# Mutating a minibinder against a ParB/Sulfiredoxin domain

The target is a ParB/Sulfiredoxin domain-containing protein from Bacteroidales.

Target sequence: MSIPLEKIDLPIELITPDLAKQYLKKNSSCNKVLDECKVNFIIERIISGKWDSNGDAIYFDHGDVLVNGQHRMHAIIRSGIPLYIRVFRMPTEE

Starting binder, a helical protein of 94 residues: GEELRRRLERFLRTLDDVSPRVQEVVREIGENPDALLDEEAVLRHVRRVSSPEEVRQALTLLLGFFYEVNPDPRARREAERVARRAYRRYKRAQ

Folding the sequences together gives this model.
Amino acid sequence: MSIPLEKIDLPIELITPDLAKQYLKKNSSCNKVLDECKVNFIIERIISGKWDSNGDAIYFDHGDVLVNGQHRMHAIIRSGIPLYIRVFRMPTEE
Amino acid sequence: GEELRRRLERFLRTLDDVSPRVQEVVREIGENPDALLDEEAVLRHVRRVSSPEEVRQALTLLLGFFYEVNPDPRARREAERVARRAYRRYKRAQ
């Protein structure tokens, strides 16, 4: 019996550097200028094996635009190390 | 309750890059997530942000948070419908 990471309605994706690049092509224009200190902190945690990937999701709107999560995407790209991340996607048409 | 506040504070810390207006809307509705079941309340809050992109961002984040804190599939479905209707009404008013 496995212990789930929190209540899971959200699929977990393995996000590779290539996939992170794809997601950033549709980064929301209302996201702010990238905070380099945040990216570097995440990279340091990834490289040292101390990154805890549970909990915090990335978010896409109904047009598949990344509305939160850009710092983790950049950290994956720069470190070259994939991460498992929970993904929320706003449901499309019903 | 206190668990809701803890989850909301954790969620808000994960928001990479939202404007102060979007963060305020997310906090205010997140403190009372049942407001996502009230289309008029949602619409009043989202009119406080500056652009359709910010409205989509705020609604996406709020629905994601609602999923995190409310396990009831019917409530999640209703919040989704409310968010969609509020966005459509916001867009028509532009």

The site spans target strand residues such as Tyr59, Val67 and Phe88, helical residues including Gln70 and His71, and loops bearing Cys30, His62 and Pro91. All structures and binding effects here are computed, not measured. Each mutant is built on the running best, initially the starting binder, and compared with it.

## E54K

Q: Is E54K likely to strengthen binding?

A: No, it is probably neutral. Binder Glu54, in helix 5, rests against target Cys30, whereas lysine finds no lasting partner. That contact appears dispensable, and the starting binder stays.

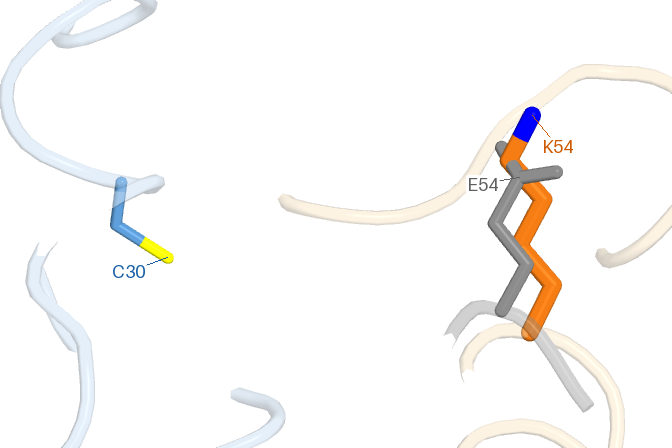
E54K beside target Cys30, with the old side chain gray, the new one orange and target residues blue. Each close-up shows one of several predicted models, with close polar atoms joined by dashes; some don't hold up in repeat predictions, and the text doesn't count them.

## G64M

Q: I need a binder at least as good as the running best. Does G64M clear that bar?

A: No, it is predicted to fall short. Binder Gly64, in helix 5, only grazes target Tyr59 and Phe88. Methionine packs against both, plus Ile8 and Leu10, but binder Asp16 loses target His71 and binder Arg76 loses its salt bridge to target Asp9. The added bulk may shift the binder's seating.

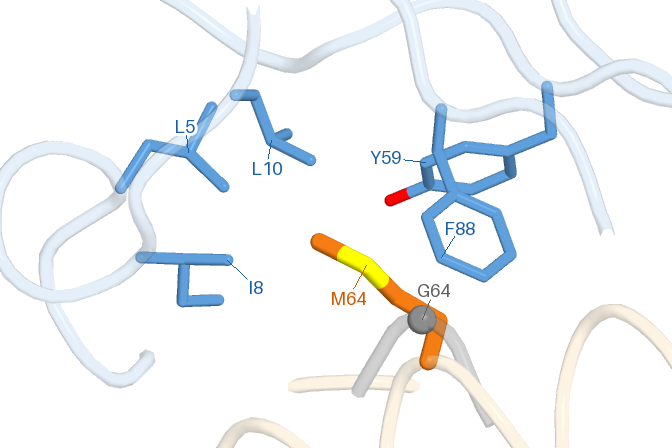
G64M with target Leu5, Ile8, Leu10, Tyr59 and Phe88.

## D16H, T60A and E80K

Q: Do D16H, T60A and E80K together weaken the interaction?

A: Yes, the modelled interaction weakens. In the binder's loop, His16 meets target Lys38 but gives up aspartate's hydrogen bond to His71. Binder Ala60 keeps target Asp61 but loses threonine's packing on Val67 and Phe88. Binder position 80 touches target Pro91 either way. Either loss could matter, and neither is isolated.

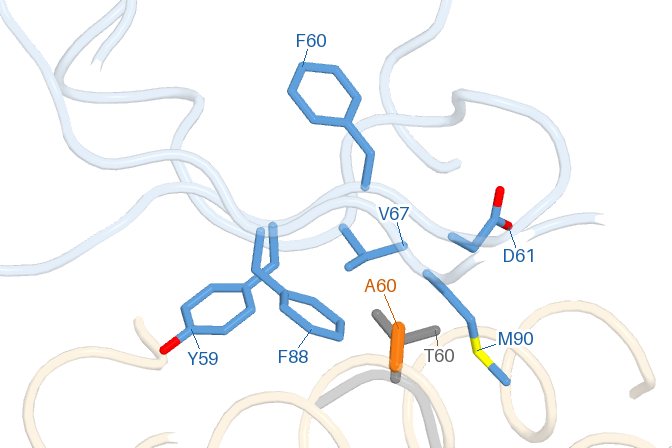
T60A with target Tyr59, Phe60, Asp61, Val67, Phe88 and Met90.

## Y87E

Q: Which binds more tightly, the Y87E mutant or the running best?

A: The mutant, by prediction. Binder Tyr87, in helix 6, has no stable partner, while glutamate hydrogen-bonds to target His62, plausibly adding a polar anchor. Binder Asp16 also trades packing on target His71 for a salt bridge to Lys38. Y87E is carried forward.

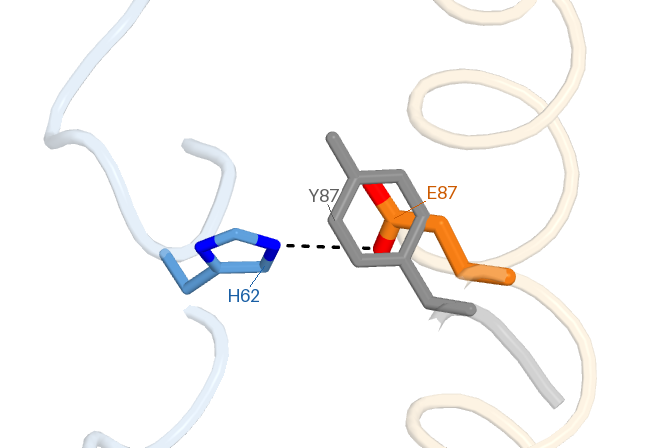
Y87E with target His62.

## V69I

Q: Does V69I improve complementarity with the target?

A: No, predicted binding is unchanged. Binder Val69, in helix 5, makes no lasting contact, and the larger isoleucine merely brushes target Ile3, probably too lightly to matter. The mutation is set aside.

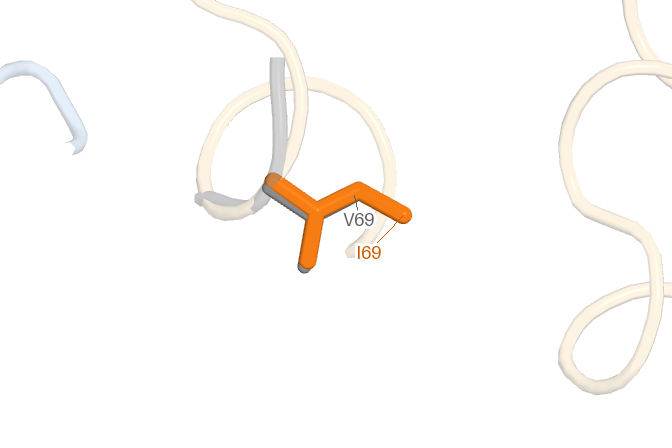
V69I, with no target residue near enough to draw.

## E68D

Q: Should I prioritize E68D when choosing binders to make?

A: There is no particular reason to, as computed binding holds level. Glutamate and the shorter aspartate at this helix 5 position both form a salt bridge with target Arg86. Glu68 stays in the binder.

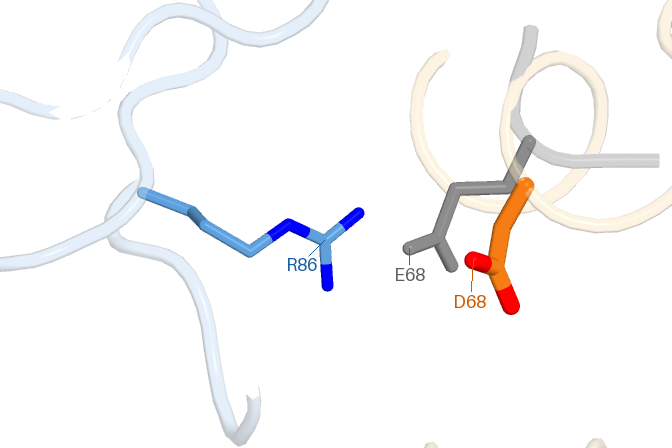
E68D with target Arg86.

## D17S, L61T and E87D

Q: Are D17S, L61T and E87D together likely to strengthen binding?

A: No, they probably weaken it greatly. Binder Ser17 preserves aspartate's loop contacts, many involving backbone atoms. However, binder Thr61 loses leucine's hydrophobic packing on target Tyr59, and binder Asp87 hardly reaches target His62, which also loses its hydrogen bond to binder Arg56. These losses are plausible causes, though their shares are unknown.

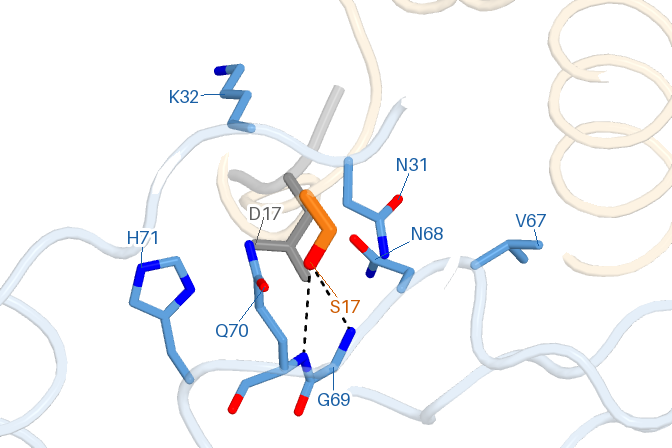
D17S with target Asn31, Lys32 and Val67 through His71.

## E68Q

Q: Does the E68Q mutant at least match the running best?

A: Yes, and it is predicted to surpass it. Binder residue 68 gives up its salt bridge with target Arg86 to pack against target Ile8 and Leu10 and hydrogen-bond to Tyr59. A neutral amide likely tolerates these hydrophobic neighbours better than a carboxylate does. E68Q is carried forward.

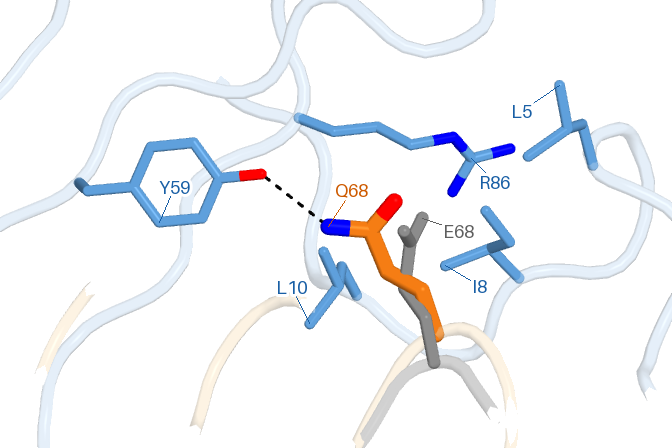
E68Q with target Leu5, Ile8, Leu10, Tyr59 and Arg86.

## R84H

Q: Does R84H weaken the interaction?

A: No, the modelled interaction tightens. Like arginine, binder His84 in helix 6 touches target His62 and Glu93 and hydrogen-bonds to the Pro91 backbone. It loses the Glu93 salt bridge but adds packing on Met90 and Thr92, suggesting that a compact ring suits this loop. R84H is carried forward.

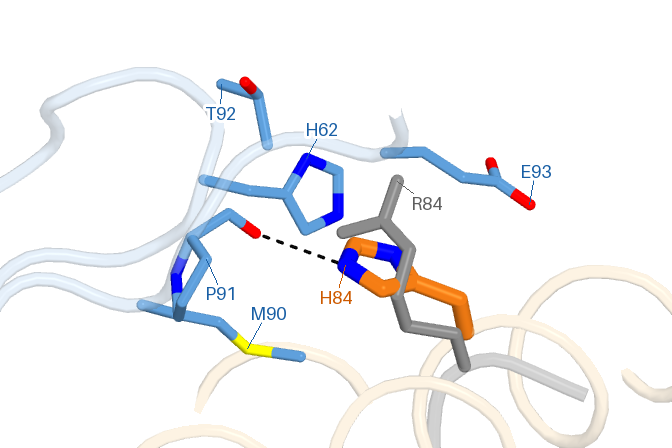
R84H with target His62 and Met90 through Glu93.

## V18Y

Q: Which has the higher predicted affinity, the V18Y mutant or the running best?

A: The running best. Binder Val18, in a loop, just skims target Lys32. Tyrosine adds hydrogen bonds with target Lys32, Val67 and Asn68, but binder Glu53 and Gln57 both leave target Cys30. The large ring may disturb neighbouring packing.

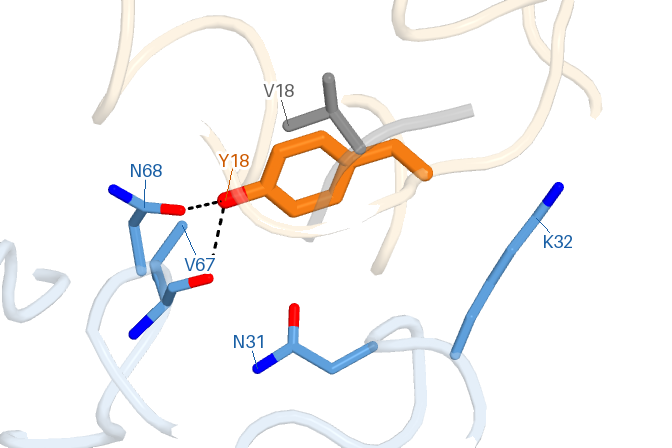
V18Y with target Asn31, Lys32, Val67 and Asn68.

## T14S

Q: Does T14S improve the fit at the interface?

A: No, predicted binding stays much the same. In binder helix 1, serine retains threonine's packing on target Asp56 and its backbone hydrogen bond to Asn68, so the methyl group seems unimportant. Thr14 remains in the binder.

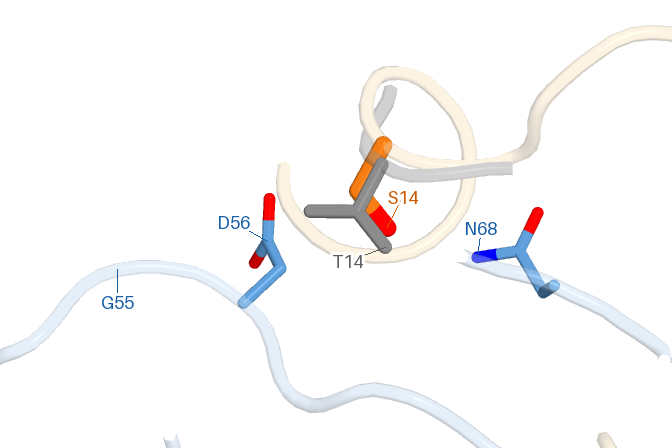
T14S with target Gly55, Asp56 and Asn68.

## A93S

Q: Does A93S deserve priority?

A: Not particularly, since expected binding is unchanged. Neither side chain at this end of binder helix 6 engages the target, and the mutation is left out.

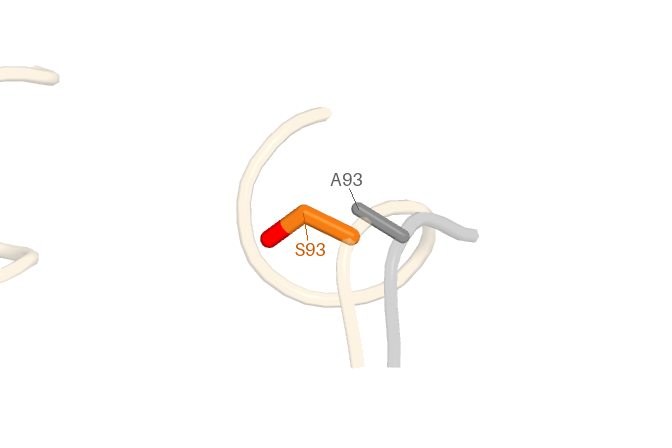
A93S, with no target residue near enough to draw.

## F11V, T14L and E87D

Q: Are F11V, T14L and E87D together likely to strengthen binding?

A: No, they probably weaken it. Binder Val11 touches target Asp56 instead of packing on Tyr59 as phenylalanine does. Binder Leu14 keeps target Asp56 but loses the backbone hydrogen bond to Asn68. Binder Asp87 and Arg56 both lack their hydrogen bonds to target His62. No single mutation can be blamed.

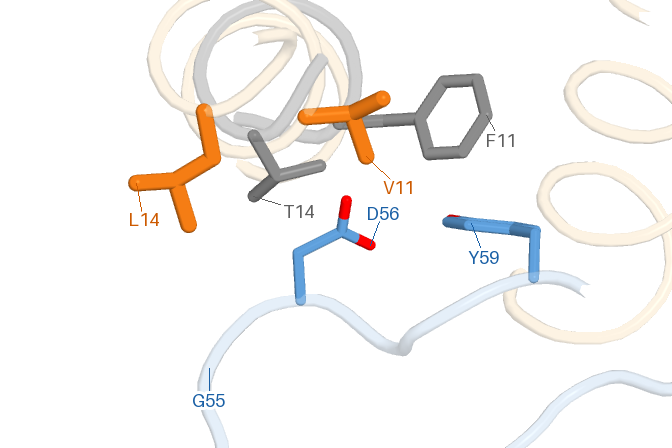
T14L and F11V with target Gly55, Asp56 and Tyr59.

## Q68H, H84N and E87R

Q: Is the mutant combining Q68H, H84N and E87R at least as good as the running best?

A: No, its predicted binding is weaker. Binder His68 loses target Leu10 and Tyr59 and scarcely meets Ile8. Binder Asn84 keeps the bond to the target Pro91 backbone but sheds histidine's packing. Binder Arg87 still bonds to target His62, although binder Arg56 no longer does. The lost packing may contribute, but the effects are entangled.

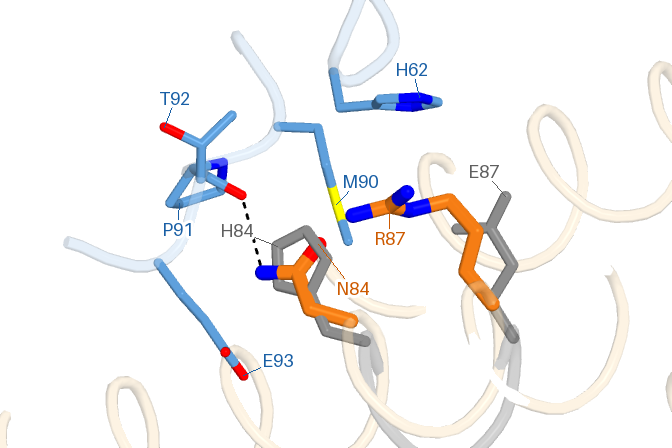
H84N and E87R with target His62 and Met90 through Glu93.

## S50K

Q: Does S50K weaken the interaction?

A: No, the computed interaction is essentially unaffected. Neither serine nor lysine in this binder loop holds a target contact, so the charge has no evident partner. The running best stands.

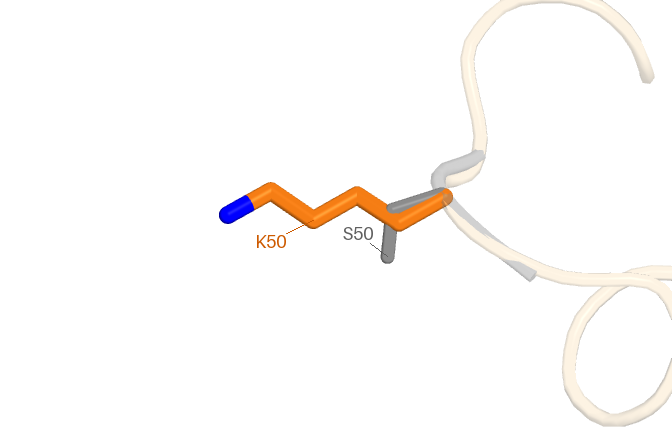
S50K, with no target residue near enough to draw.

## S19R, L63Y and V69I

Q: Which binds more tightly, the mutant with S19R, L63Y and V69I or the running best?

A: The mutant is predicted to. Binder Tyr63, in helix 5, keeps leucine's packing on target Phe88 and Met90 and extends it to Pro91. Binder Arg19 brushes target Ser29 through Lys32, where serine skims only Lys32, and binder Ile69 has no steady partner. Binder Asp17 also gains a hydrogen bond to target His71. The broader ring may help, but its effect is not isolated. All three mutations are kept.

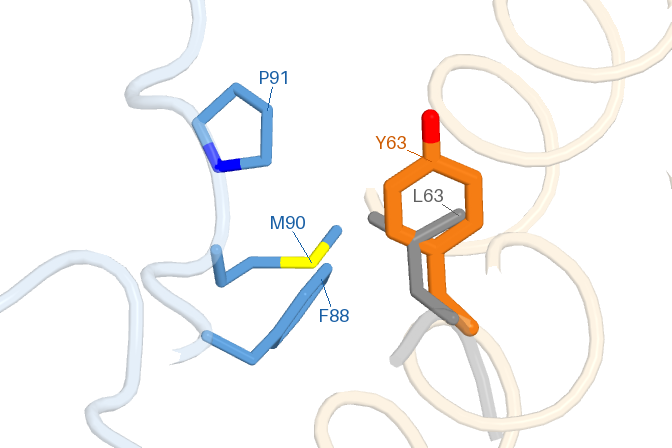
L63Y with target Phe88, Met90 and Pro91.

## What this target wants

The overall best carries S19R, L63Y, E68Q, V69I, R84H and Y87E. Its modelled interface is confident, and it is predicted to bind far better than the start.

Final sequence: GEELRRRLERFLRTLDDVRPRVQEVVREIGENPDALLDEEAVLRHVRRVSSPEEVRQALTLLYGFFYQINPDPRARREAERVAHRAERRYKRAQ

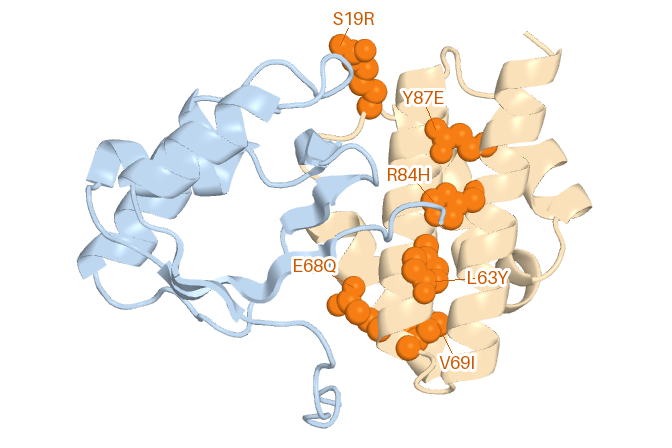
The final complex, with the target pale blue, the binder pale orange and changed side chains as orange spheres.

The predictions favor hydrophobic cover for the target's strands: binder Phe11 and Leu61 on target Tyr59, and binder Thr60, Tyr63 and Tyr67 on target Phe88. Around these, binder Asp17 grips the target's Asn68 to His71 stretch, and binder Gln57 bonds to target Asn31 and Val67.

The clearest predicted gains come from single binder mutations: a neutral glutamine at 68 beside target Tyr59, a histidine ring at 84 against target Met90, and a glutamate at 87 long enough to reach target His62. Salt bridges can be worth trading for packing.

The predictions argue against methionine at binder position 64 and tyrosine at 18, which add contacts while costing others. Shrinking binder residues 11, 60, 61 or 87 also looks risky, though that evidence comes only from combined mutations.